# A minibinder on the open sheet of a DUF4440 domain: a case study in recognition

## The site and the starting design

A single aspartate gives this site its character. It sits on a strand whose surroundings are mostly greasy and aromatic, so a binder crossing the surface meets one fixed negative charge amid phenylalanine, leucine and tryptophan. The target is a DUF4440 domain-containing protein, and the sequence shown may be only one domain of it. The binder is a minibinder, a small helical protein.

Every structure described here was computed, and the verdicts come from predicted interface scores; no affinity was measured.

Target sequence: MAGYWRSDSLRFVSTQGITYGWQATLDRYRQRYPDAASRGTLRFEIVSTELLSDDSAFLVGRFFLTRPEKGDADGYFTLLWRKIDGAWVIVVDHTG

Starting binder sequence: SKRRIIEEMRRVVREALAELPELERQFLELIDKLEARITAESSILFRAYVAQLGYIMPEHEEAAETLDELFQRLVAEEEREQ

The predicted pose of the binder on its target:
């Protein structure tokens, strides 16, 4: 899980609910089936990035996914960031 | 060196995202920003794209992890040079 805070305090939010902690989020992440992506498209759009302080930030973005076999999907992601031990990490992810 | 790390990041993007040309272009643009200047904003944007790629397209999780490892090495190299 690239970029996520390795802590019991990590929160991952989606339409399926809230998962607390890095390990539980990893377990949930690994239970997903891959989509057939070889013929699809994906792109992102950044709506805003705000530096709330020297060590906190808030990012809002969108994803746009086309999949010939499963139909199109789009959504938003909001990411709360902290700078911990010199590295920017995601402490809350809400994607949906 | 930072240059070598940047070149490897570009190589991974081109190889892993060849079938997603819009996303490939977006990642290459972010790598260009990192090469020009590593800031809080460019770091957060790159890591956001990496995290979301791995989440949205599980078949690219390995590439996302590789890119994040290279990013972390790039930041560490930048800090050593300052």
């Amino acid at each position: 899980m690239a970029g996520y805070w390795r802590s019991d305090s990590l929160r991952f939010v989606s339409t399926q609910g809230i998962t607390y902690g890095w390990q539980a989020t990893l377990d949930r992440y690994r239970q997903r089936y891959p989509d057939a992506a070889s013929r699809g498209t994906l792109r992102f759009e950044i709506v805003s990035t705000e530096l709330l302080s020297d060590d906190s930030a808030f990012l809002v973005g969108r994803f746009f996914l086309t999949r010939p076999e499963k139909g199109d999907a789009d959504g938003y992601f909001t990411l709360l960031w902290r700078k911990i031990d010199g590295a920017w990490v995601i402490v809350v992810d809400h994607t949906g | 060196s930072k240059r070598r790390i940047i070149e490897e990041m570009r190589r991974v993007v081109r190889e892993a995202l060849a079938e997603l040309p819009e996303l490939e272009r977006q990642f290459l643009e972010l790598i260009d920003k990192l090469e020009a200047r590593i800031t809080a904003e460019s770091s957060i944007l790159f890591r956001a794209y990496v995290a979301q790629l791995g989440y949205i397209m599980p078949e690219h999780e390995e590439a996302a992890e590789t890119l994040d490892e290279l990013f972390q090495r790039l930041v560490a190299e930048e800090e050593r040079e300052q």

The aspartate is the target's Asp93. Around it lie the target's Phe44, Phe77 and Thr95, with Trp81 and Trp88 farther along the sheet. The binder's helix 3 supplies most of the modelled contacts: Ile44 near the tryptophans, Gln52 beside Asp93, and Tyr55 and Ile56 toward the helix's end. Helix 2 meets the target strand containing Leu42, Arg43 and Phe44, while helix 4 runs near the target's first residues.

In what follows, "the parent" is the best design so far, and each variant is compared with it.

## Helix 3, its following loop and helix 2

The first variant combined Ile44Val, in helix 3, with Glu59Ser, in the loop after it. It scored far below the parent, which was kept. In the parent, Ile44 lay against the target's Leu59, Trp81 and Trp88, and Glu59 only grazed Ala36. The model found no reliable placement for either new side chain. Trimming one methylene from isoleucine is a mild change, so the contacts do not explain so large a drop, and the pair leaves the responsibility unassigned.

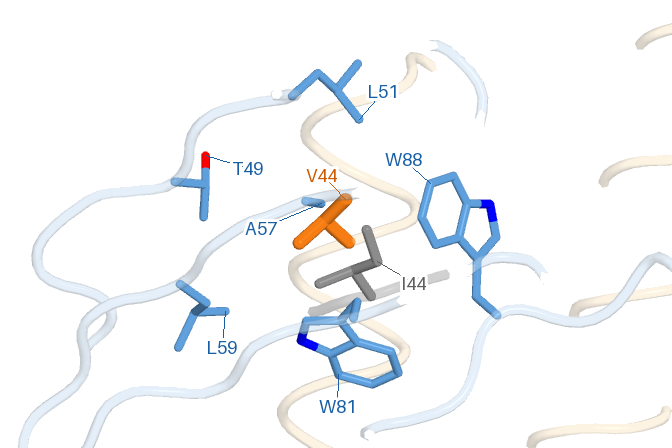
Close-up of the binder's Ile44Val, with the old side chain in gray, the new one in orange and the target's Thr49, Leu51, Ala57, Leu59, Trp81 and Trp88 in blue. Dashes in these pictures mark polar contacts in a single prediction; the discussion ignores those that don't recur across predictions.

The next variant paired Glu22Pro, in helix 2, with Ile56Gly, in helix 3. The modelled interface deteriorated severely, and the parent stayed in place. Glu22 had been in contact with the target's Arg43, and Ile56 with Leu42, Phe44 and Phe63. Neither replacement held a trustworthy position. Glycine has no side chain to fill a greasy pocket and proline can disturb a helix, so either edit may have done harm; the two were not separated.

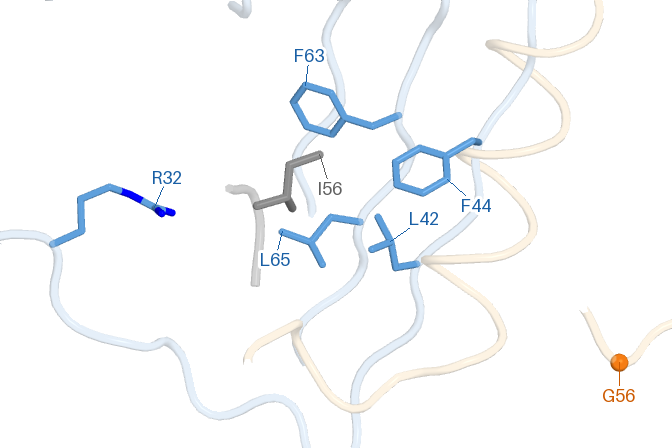
Close-up of the binder's Ile56Gly, laid onto the earlier design's pose, with the target's Arg32, Leu42, Phe44, Phe63 and Leu65.

## Helix 4 and the target's first residues

Glu65Met changed one residue of helix 4. It is predicted to be strongly damaging, so the parent was unchanged. Glu65 had made only slight contact with the target's Met1 and Ala2, and the model could not place the methionine, or the complex around it, with confidence. The edit exchanges a charged side chain for a greasy one, but such a marginal contact gives no clear reason for so large a loss.

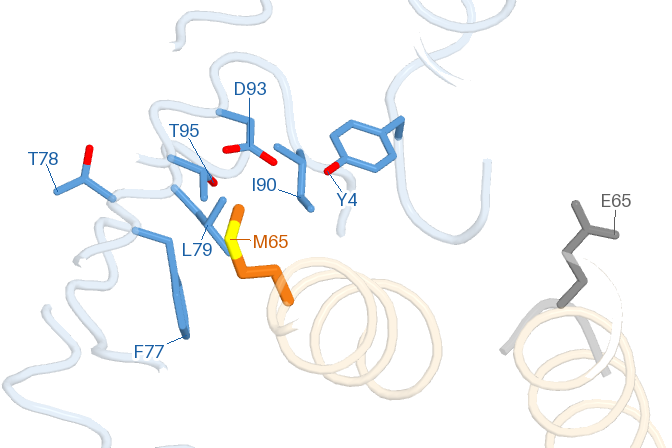
Close-up of the binder's Glu65Met, laid onto the earlier design's pose, with the target's Tyr4, Phe77, Thr78, Leu79, Ile90, Asp93 and Thr95.

Asp68Phe, also in helix 4, came next. This variant was far inferior by the score and was not carried forward. Asp68 had touched the target's Ala2; Phe68 reached both Ala2 and Gly3, and the binder's Arg47 gained contact with Trp88. More contact therefore came with a much poorer prediction. One possible reason is that a large aromatic ring finds little to grip on such small residues.

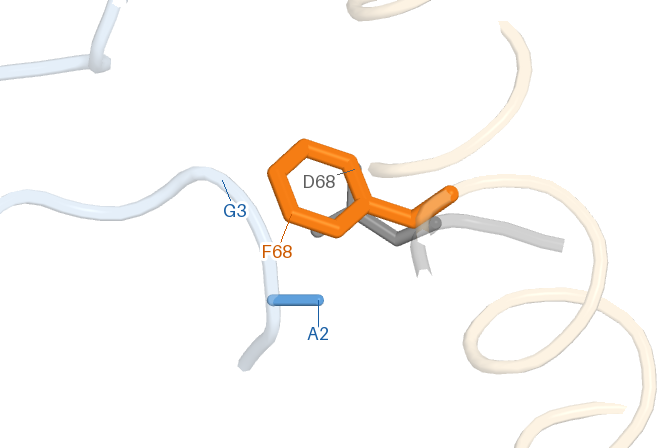
Close-up of the binder's Asp68Phe, with the target's Ala2 and Gly3.

## The middle of helix 3

Gln52Lys altered the helix 3 residue beside the target's aspartate. It is predicted to be advantageous, by a plain margin, and this variant became the new parent. Gln52 had rested on Phe44 and Phe77 while hydrogen bonding to Asp93 and Thr95. Lys52 kept the aromatic contacts and the hydrogen bond to Thr95, and formed a salt bridge with Asp93. Ile44 also gained contact with the target's Thr49. The likely reason for the gain is charge: a positive side chain complements the aspartate where a neutral one could only hydrogen bond.

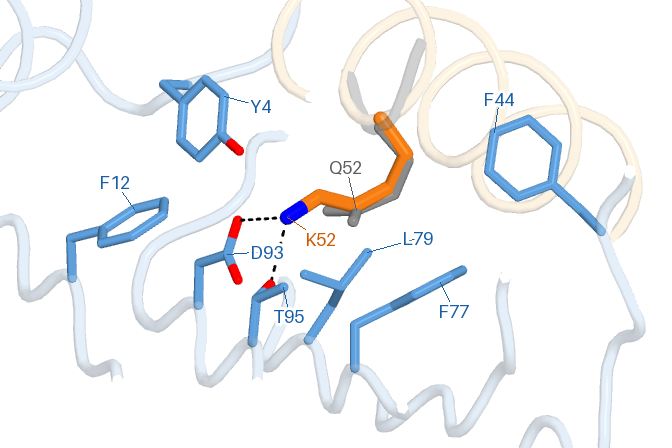
Close-up of the binder's Gln52Lys, with the target's Tyr4, Phe12, Phe44, Phe77, Leu79, Asp93 and Thr95.

Ala48Thr fell one helical turn before Lys52. The edit is predicted to be tolerated: it scored about level with the parent, which was retained. Ala48 had lain against the target's Leu59 and Trp81. Thr48 kept Leu59, exchanged Trp81 for Phe77 and Leu79, and left the score where it was. Elsewhere, Glu65's side chain gained a hydrogen bond to the backbone of Met1, while Ile44 lost Thr49. These exchanges may simply have balanced.

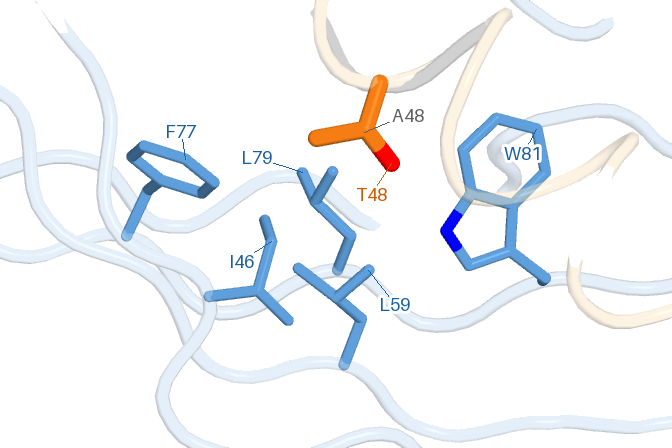
Close-up of the binder's Ala48Thr, with the target's Ile46, Leu59, Phe77, Leu79 and Trp81.

Ile44Val was then made alone on the lysine-bearing parent. It is predicted to be harmless, neither gaining nor losing appreciably, and the parent did not change. Ile44 had touched the target's Thr49, Trp81 and Trp88; Val44 gave up Thr49 but kept both tryptophans. Valine is slightly smaller yet still greasy, which probably suffices beside these aromatic rings.

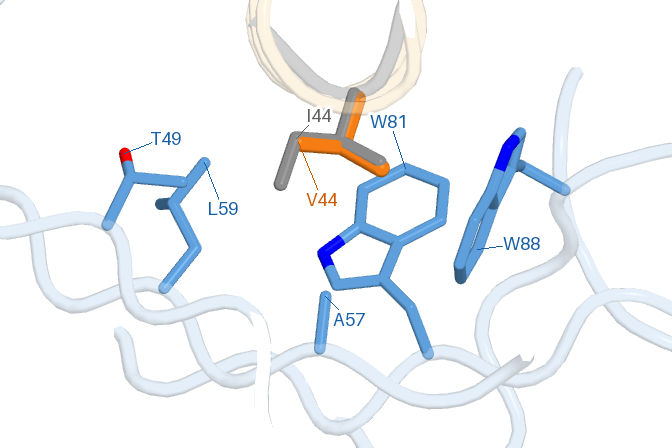
Close-up of the binder's Ile44Val, with the target's Thr49, Ala57, Leu59, Trp81 and Trp88.

Ala40Pro and Ala48Thr, both in helix 3, were combined in the following variant. The score barely moved, and the parent was kept. Pro40 preserved Ala40's contacts with the target's Leu51 and Trp88. Thr48 again left Trp81 for Phe77 and Leu79 while holding Leu59, and Ile44 again lost Thr49. Since the greasy contacts at position 40 survived, a level result is unsurprising, although the pair cannot rule out small effects that cancel.

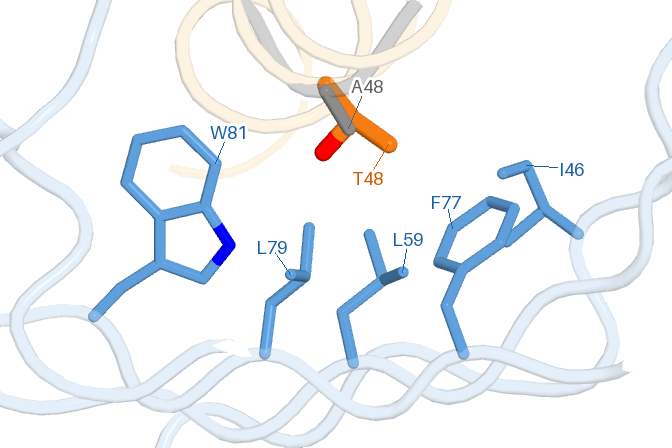
Close-up of the binder's Ala48Thr from the paired variant, with the target's Ile46, Leu59, Phe77, Leu79 and Trp81.

## The end of helix 3, and helix 4 once more

Tyr55Glu replaced an aromatic residue near the end of helix 3. By the score it matched the parent closely and was not adopted. Tyr55 had lain against the target's Phe12, Tyr29 and Arg32, with its backbone hydrogen bonded to Tyr29 and Arg32. Glu55 kept Phe12, Tyr29 and the backbone bond to Arg32, and its side chain added hydrogen bonds to Tyr4 and Thr95. It also brought a negative charge close to Asp93, and that repulsion may have offset the new polar contacts. Farther off, Glu65 gained a hydrogen bond to Met1's backbone, while Ile44 lost Thr49 and Ala48 lost Leu59.

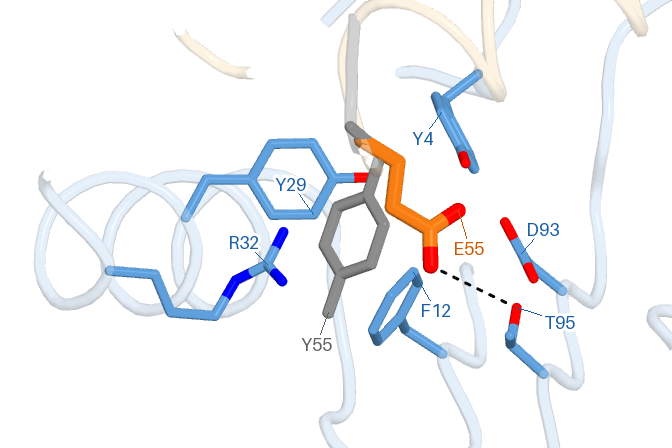
Close-up of the binder's Tyr55Glu, with the target's Tyr4, Phe12, Tyr29, Arg32, Asp93 and Thr95.

Asp68Tyr returned to helix 4. This variant scored below the parent, which remained in place. Tyr68 touched the target's Ala2 and Gly3, where Asp68 had touched Ala2 alone. Arg47 gained Trp88 and Pro58 gained Tyr29, but Ala40 lost Trp88 and Ile44 lost Thr49. As with phenylalanine, the added ring brought contact without benefit, consistent with a poor match between a bulky aromatic and this small-residue patch.

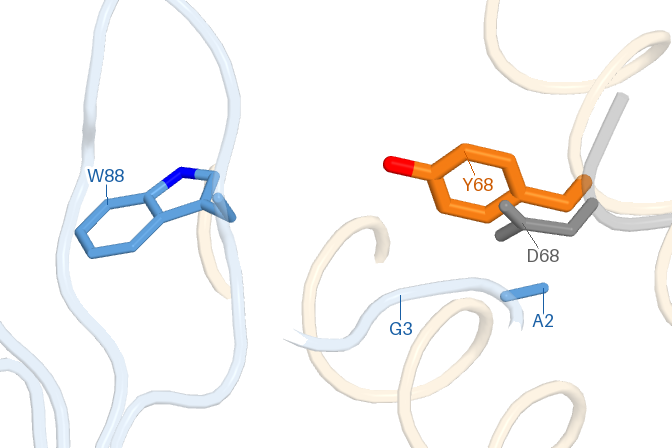
Close-up of the binder's Asp68Tyr, with the target's Ala2, Gly3 and Trp88.

A further variant joined Ile44Val to Tyr55Ser, both in helix 3. The modelled interface improved plainly, and both edits were carried into a new parent. Val44 held the target's Trp81 and Trp88 without Thr49. Ser55 kept contact with Tyr29 but gave up Phe12 and Arg32, and its backbone now hydrogen bonded to Arg30 instead of Tyr29 and Arg32.

Nearby, Lys52 gained a hydrogen bond to Tyr29, Gly54's backbone gained one to Arg30, and Ile56 reached Tyr33. In exchange, Gln26 lost its packing against Arg43 and Phe44, and Ala48 lost Leu59. Ile44Val alone had been neutral, which points toward Tyr55Ser or the combination, but serine was not tested alone. Its small size may have let the end of the helix settle differently.

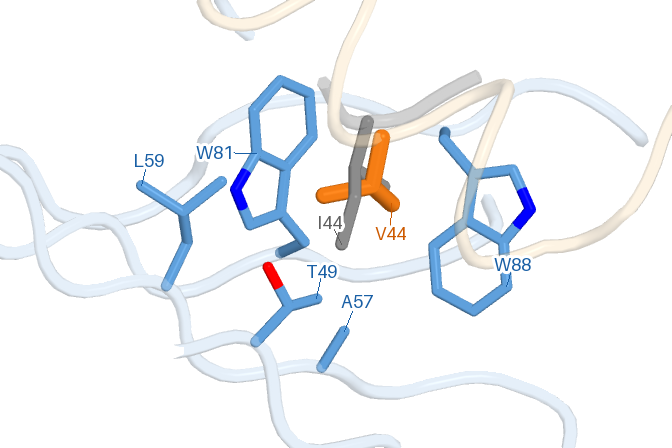
Close-up of the binder's Ile44Val from the paired variant, with the target's Thr49, Ala57, Leu59, Trp81 and Trp88.

## Helix 2, the loop and the outer side of helix 3

Gln26Tyr, in helix 2, and Ile56Phe, in helix 3, were introduced together. The pair is predicted to be harmful, and the parent was kept. Gln26's side chain had hydrogen bonded to the backbone of the target's Phe44; Tyr26 found no lasting partner. Phe56 kept Tyr33 and Phe63, gained Tyr29 and Leu42, and lost Leu65.

Lys52 gained Leu79, but Leu23 lost Leu42, and Glu59 lost both Ala36 and its hydrogen bond to Ala37's backbone. The missing bond at position 26 is a plausible cost, though the larger ring at position 56 may share the blame.

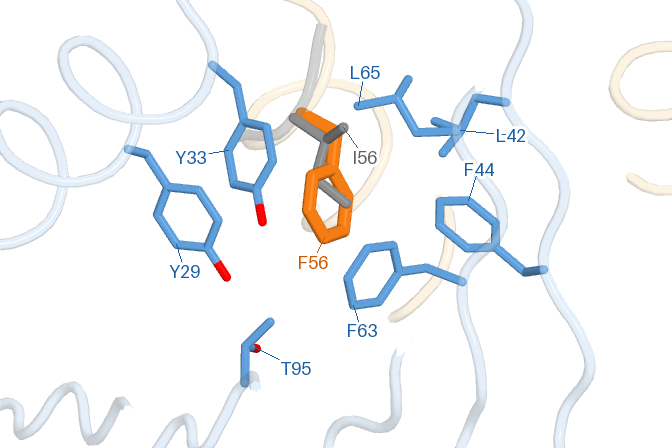
Close-up of the binder's Ile56Phe, with the target's Tyr29, Tyr33, Leu42, Phe44, Phe63, Leu65 and Thr95.

Gln26Lys and Pro58Val, the latter in the loop after helix 3, formed another pair. It scored far below the parent and was dropped. Gln26 had its hydrogen bond to Phe44's backbone, and Pro58 rested on the target's Arg30. Neither replacement could be positioned reliably, so the contacts offer no explanation and the two effects remain entangled.

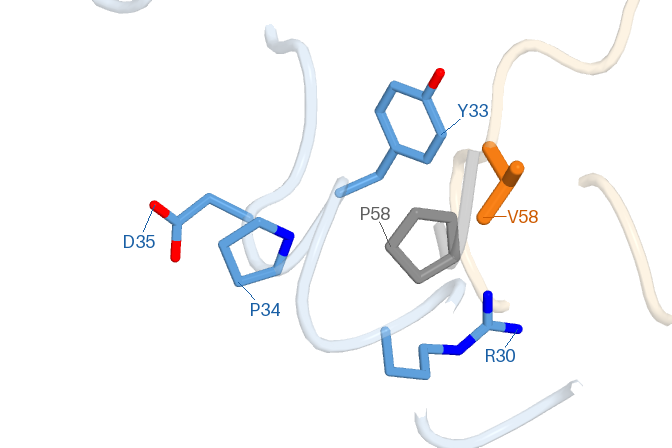
Close-up of the binder's Pro58Val, laid onto the earlier design's pose, with the target's Arg30, Tyr33, Pro34 and Asp35.

Ser42Asn lies in helix 3. This edit is predicted to be neutral, and the parent stood. Neither serine nor asparagine kept any steady contact with the target, although Gln26 regained Phe44 and Glu41 gained Thr49. A swap between polar residues away from the contact surface would be expected to matter little.

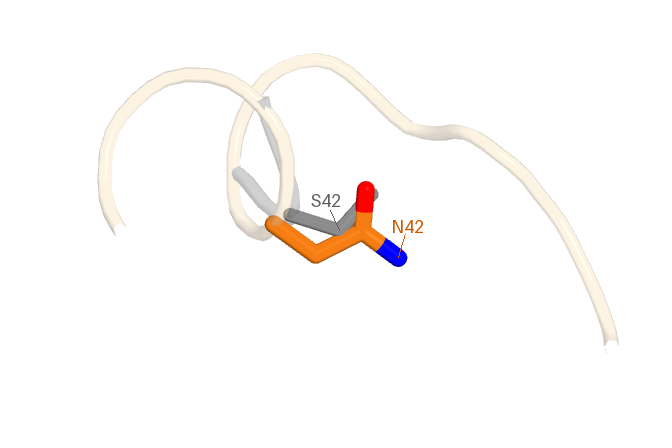
Close-up of the binder's Ser42Asn, with no target residue close enough to be drawn.

## Helix 3 across the sheet

Ala48Ile, in helix 3, was combined with Glu59Arg, in the loop. The result was far inferior by the score, and the parent was retained. Ala48 had touched the target's Trp81; Ile48 instead met Ile46, Leu59 and Phe77. Arg59 lost Glu59's contact with Ala36 and hydrogen bond to Ala37's backbone, coming only near Ser38.

Leu23 gained a backbone hydrogen bond with Leu42, Gln26 regained Arg43, and Tyr49 gained a hydrogen bond to Phe44's backbone. Against that, Glu22 lost its salt bridge with Arg43, and Ala40 lost Leu51 and Trp88. The larger residue at position 48 may have disturbed its neighbours, but the change at position 59 is an equally open explanation.

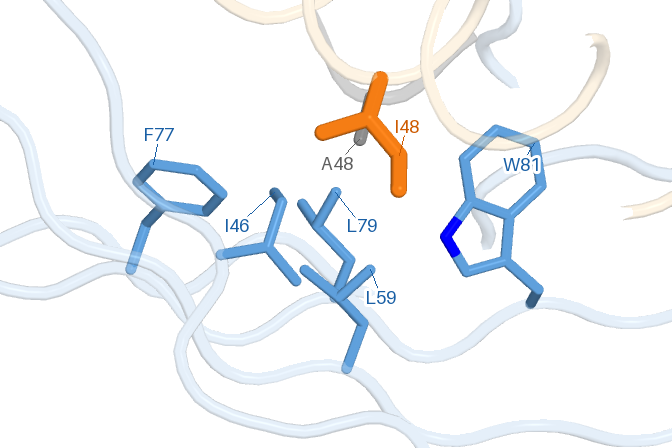
Close-up of the binder's Ala48Ile, with the target's Ile46, Leu59, Phe77, Leu79 and Trp81.

Lys52Phe changed the residue facing the aspartate. It is predicted to be severely damaging and was not carried forward. Phe52 kept the target's Phe44 and Phe77 and added Leu79, but the salt bridge with Asp93 and the hydrogen bonds to Tyr29 and Thr95 disappeared. Glu41 gained Thr49, while Ile56 lost Phe63. The probable reason is that an aromatic ring cannot answer the aspartate's charge, however well it suits the greasy neighbours.

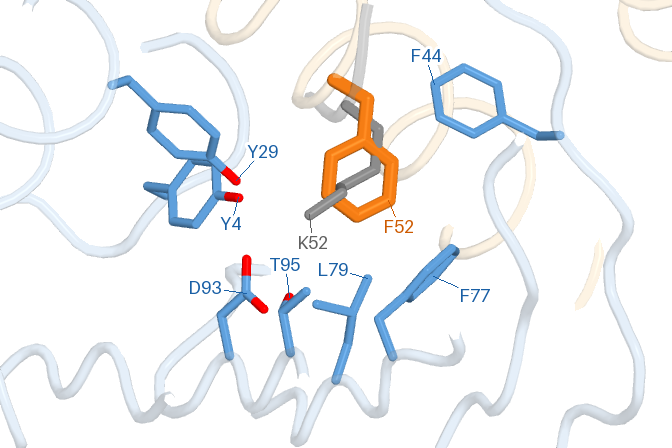
Close-up of the binder's Lys52Phe, with the target's Tyr4, Tyr29, Phe44, Phe77, Leu79, Asp93 and Thr95.

Ala48Val was made alone. The modelled interface again deteriorated greatly, leaving the parent as it was. Val48 exchanged the target's Trp81 for Ile46, Leu59, Phe77 and Leu79. Gln26 gained Arg43, Arg47 gained Trp88, and Tyr49 gained a hydrogen bond to Phe44's backbone; Ala40, however, lost Leu51 and Trp88, and Val44 lost Trp81.

Local contact grew while contacts near the tryptophans thinned, which may account for the drop. Size alone is not a full answer, because threonine, of similar bulk, was tolerated in the earlier parent.

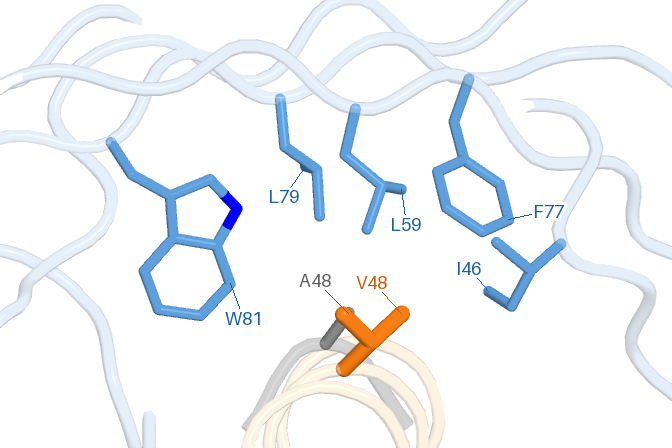
Close-up of the binder's Ala48Val, with the target's Ile46, Leu59, Phe77, Leu79 and Trp81.

Val44Ile and Ser55Met, both in helix 3, were made together. The pair scored about even with the parent and was not taken up. Ile44 kept the target's Trp81 and Trp88 and added Leu59. Met55 kept Tyr29 and the backbone hydrogen bond to Arg30, and reached Met1, Tyr4 and Leu26; Pro58 gained Tyr33. The extra greasy contact brought no predicted gain, and the contacts do not show why.

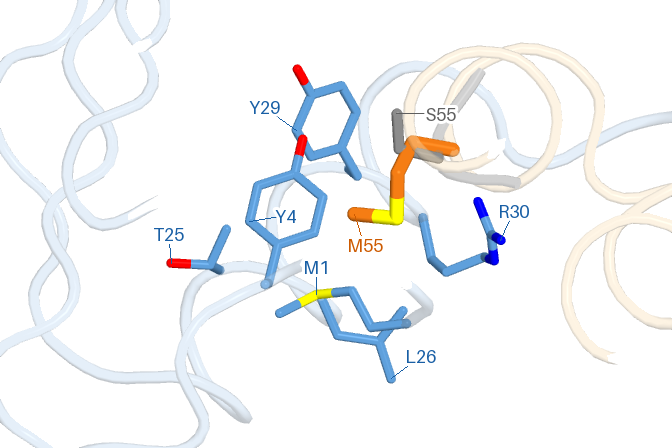
Close-up of the binder's Ser55Met, with the target's Met1, Tyr4, Thr25, Leu26, Tyr29 and Arg30.

## The resulting complex

The best design overall was the parent carrying Gln52Lys, Ile44Val and Tyr55Ser. Its modelled interface is confident, and it scored far above the starting design.

Final binder sequence: SKRRIIEEMRRVVREALAELPELERQFLELIDKLEARITAESSVLFRAYVAKLGSIMPEHEEAAETLDELFQRLVAEEEREQ

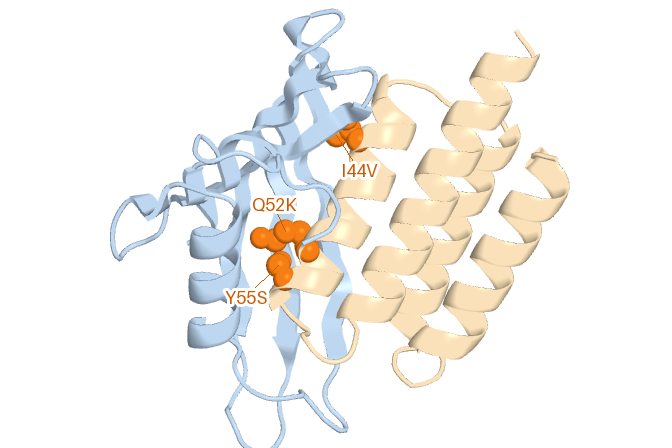
The whole final complex, with the target in pale blue, the binder in pale orange and the side chains that differ from the start as orange spheres.

## What this target wants from a binder

Above all, the predictions favor a positive side chain opposite the target's Asp93. At binder position 52, lysine surpassed glutamine, and phenylalanine was far worse despite keeping its aromatic contacts. A good residue here should satisfy the charge while still lying along Phe44 and Phe77.

Beside Trp81 and Trp88, position 44 needs a modest greasy side chain; valine and isoleucine look nearly interchangeable. Position 48 is best left as alanine. Threonine was tolerated in an earlier parent, but valine was strongly unfavorable in the later one, and isoleucine failed in company with another edit.

Toward the end of helix 3, position 55 accepts varied side chains. Serine belongs to the best design, though its separate contribution is unproven. Isoleucine at position 56 fills a greasy pocket; glycine and phenylalanine both appeared in poorer variants, each alongside a second edit.

At the edges, the predictions favor keeping Gln26, which can hydrogen bond to Phe44's backbone, and Glu59, which can do the same with Ala37's, although their replacements were tested only in pairs. On helix 4, it is prudent to retain Glu65 and Asp68: methionine at the first, and large aromatics at the second, were predicted to be harmful. The broader lesson is that added contact is no guarantee of a better interface; the match in charge, size and polarity matters too.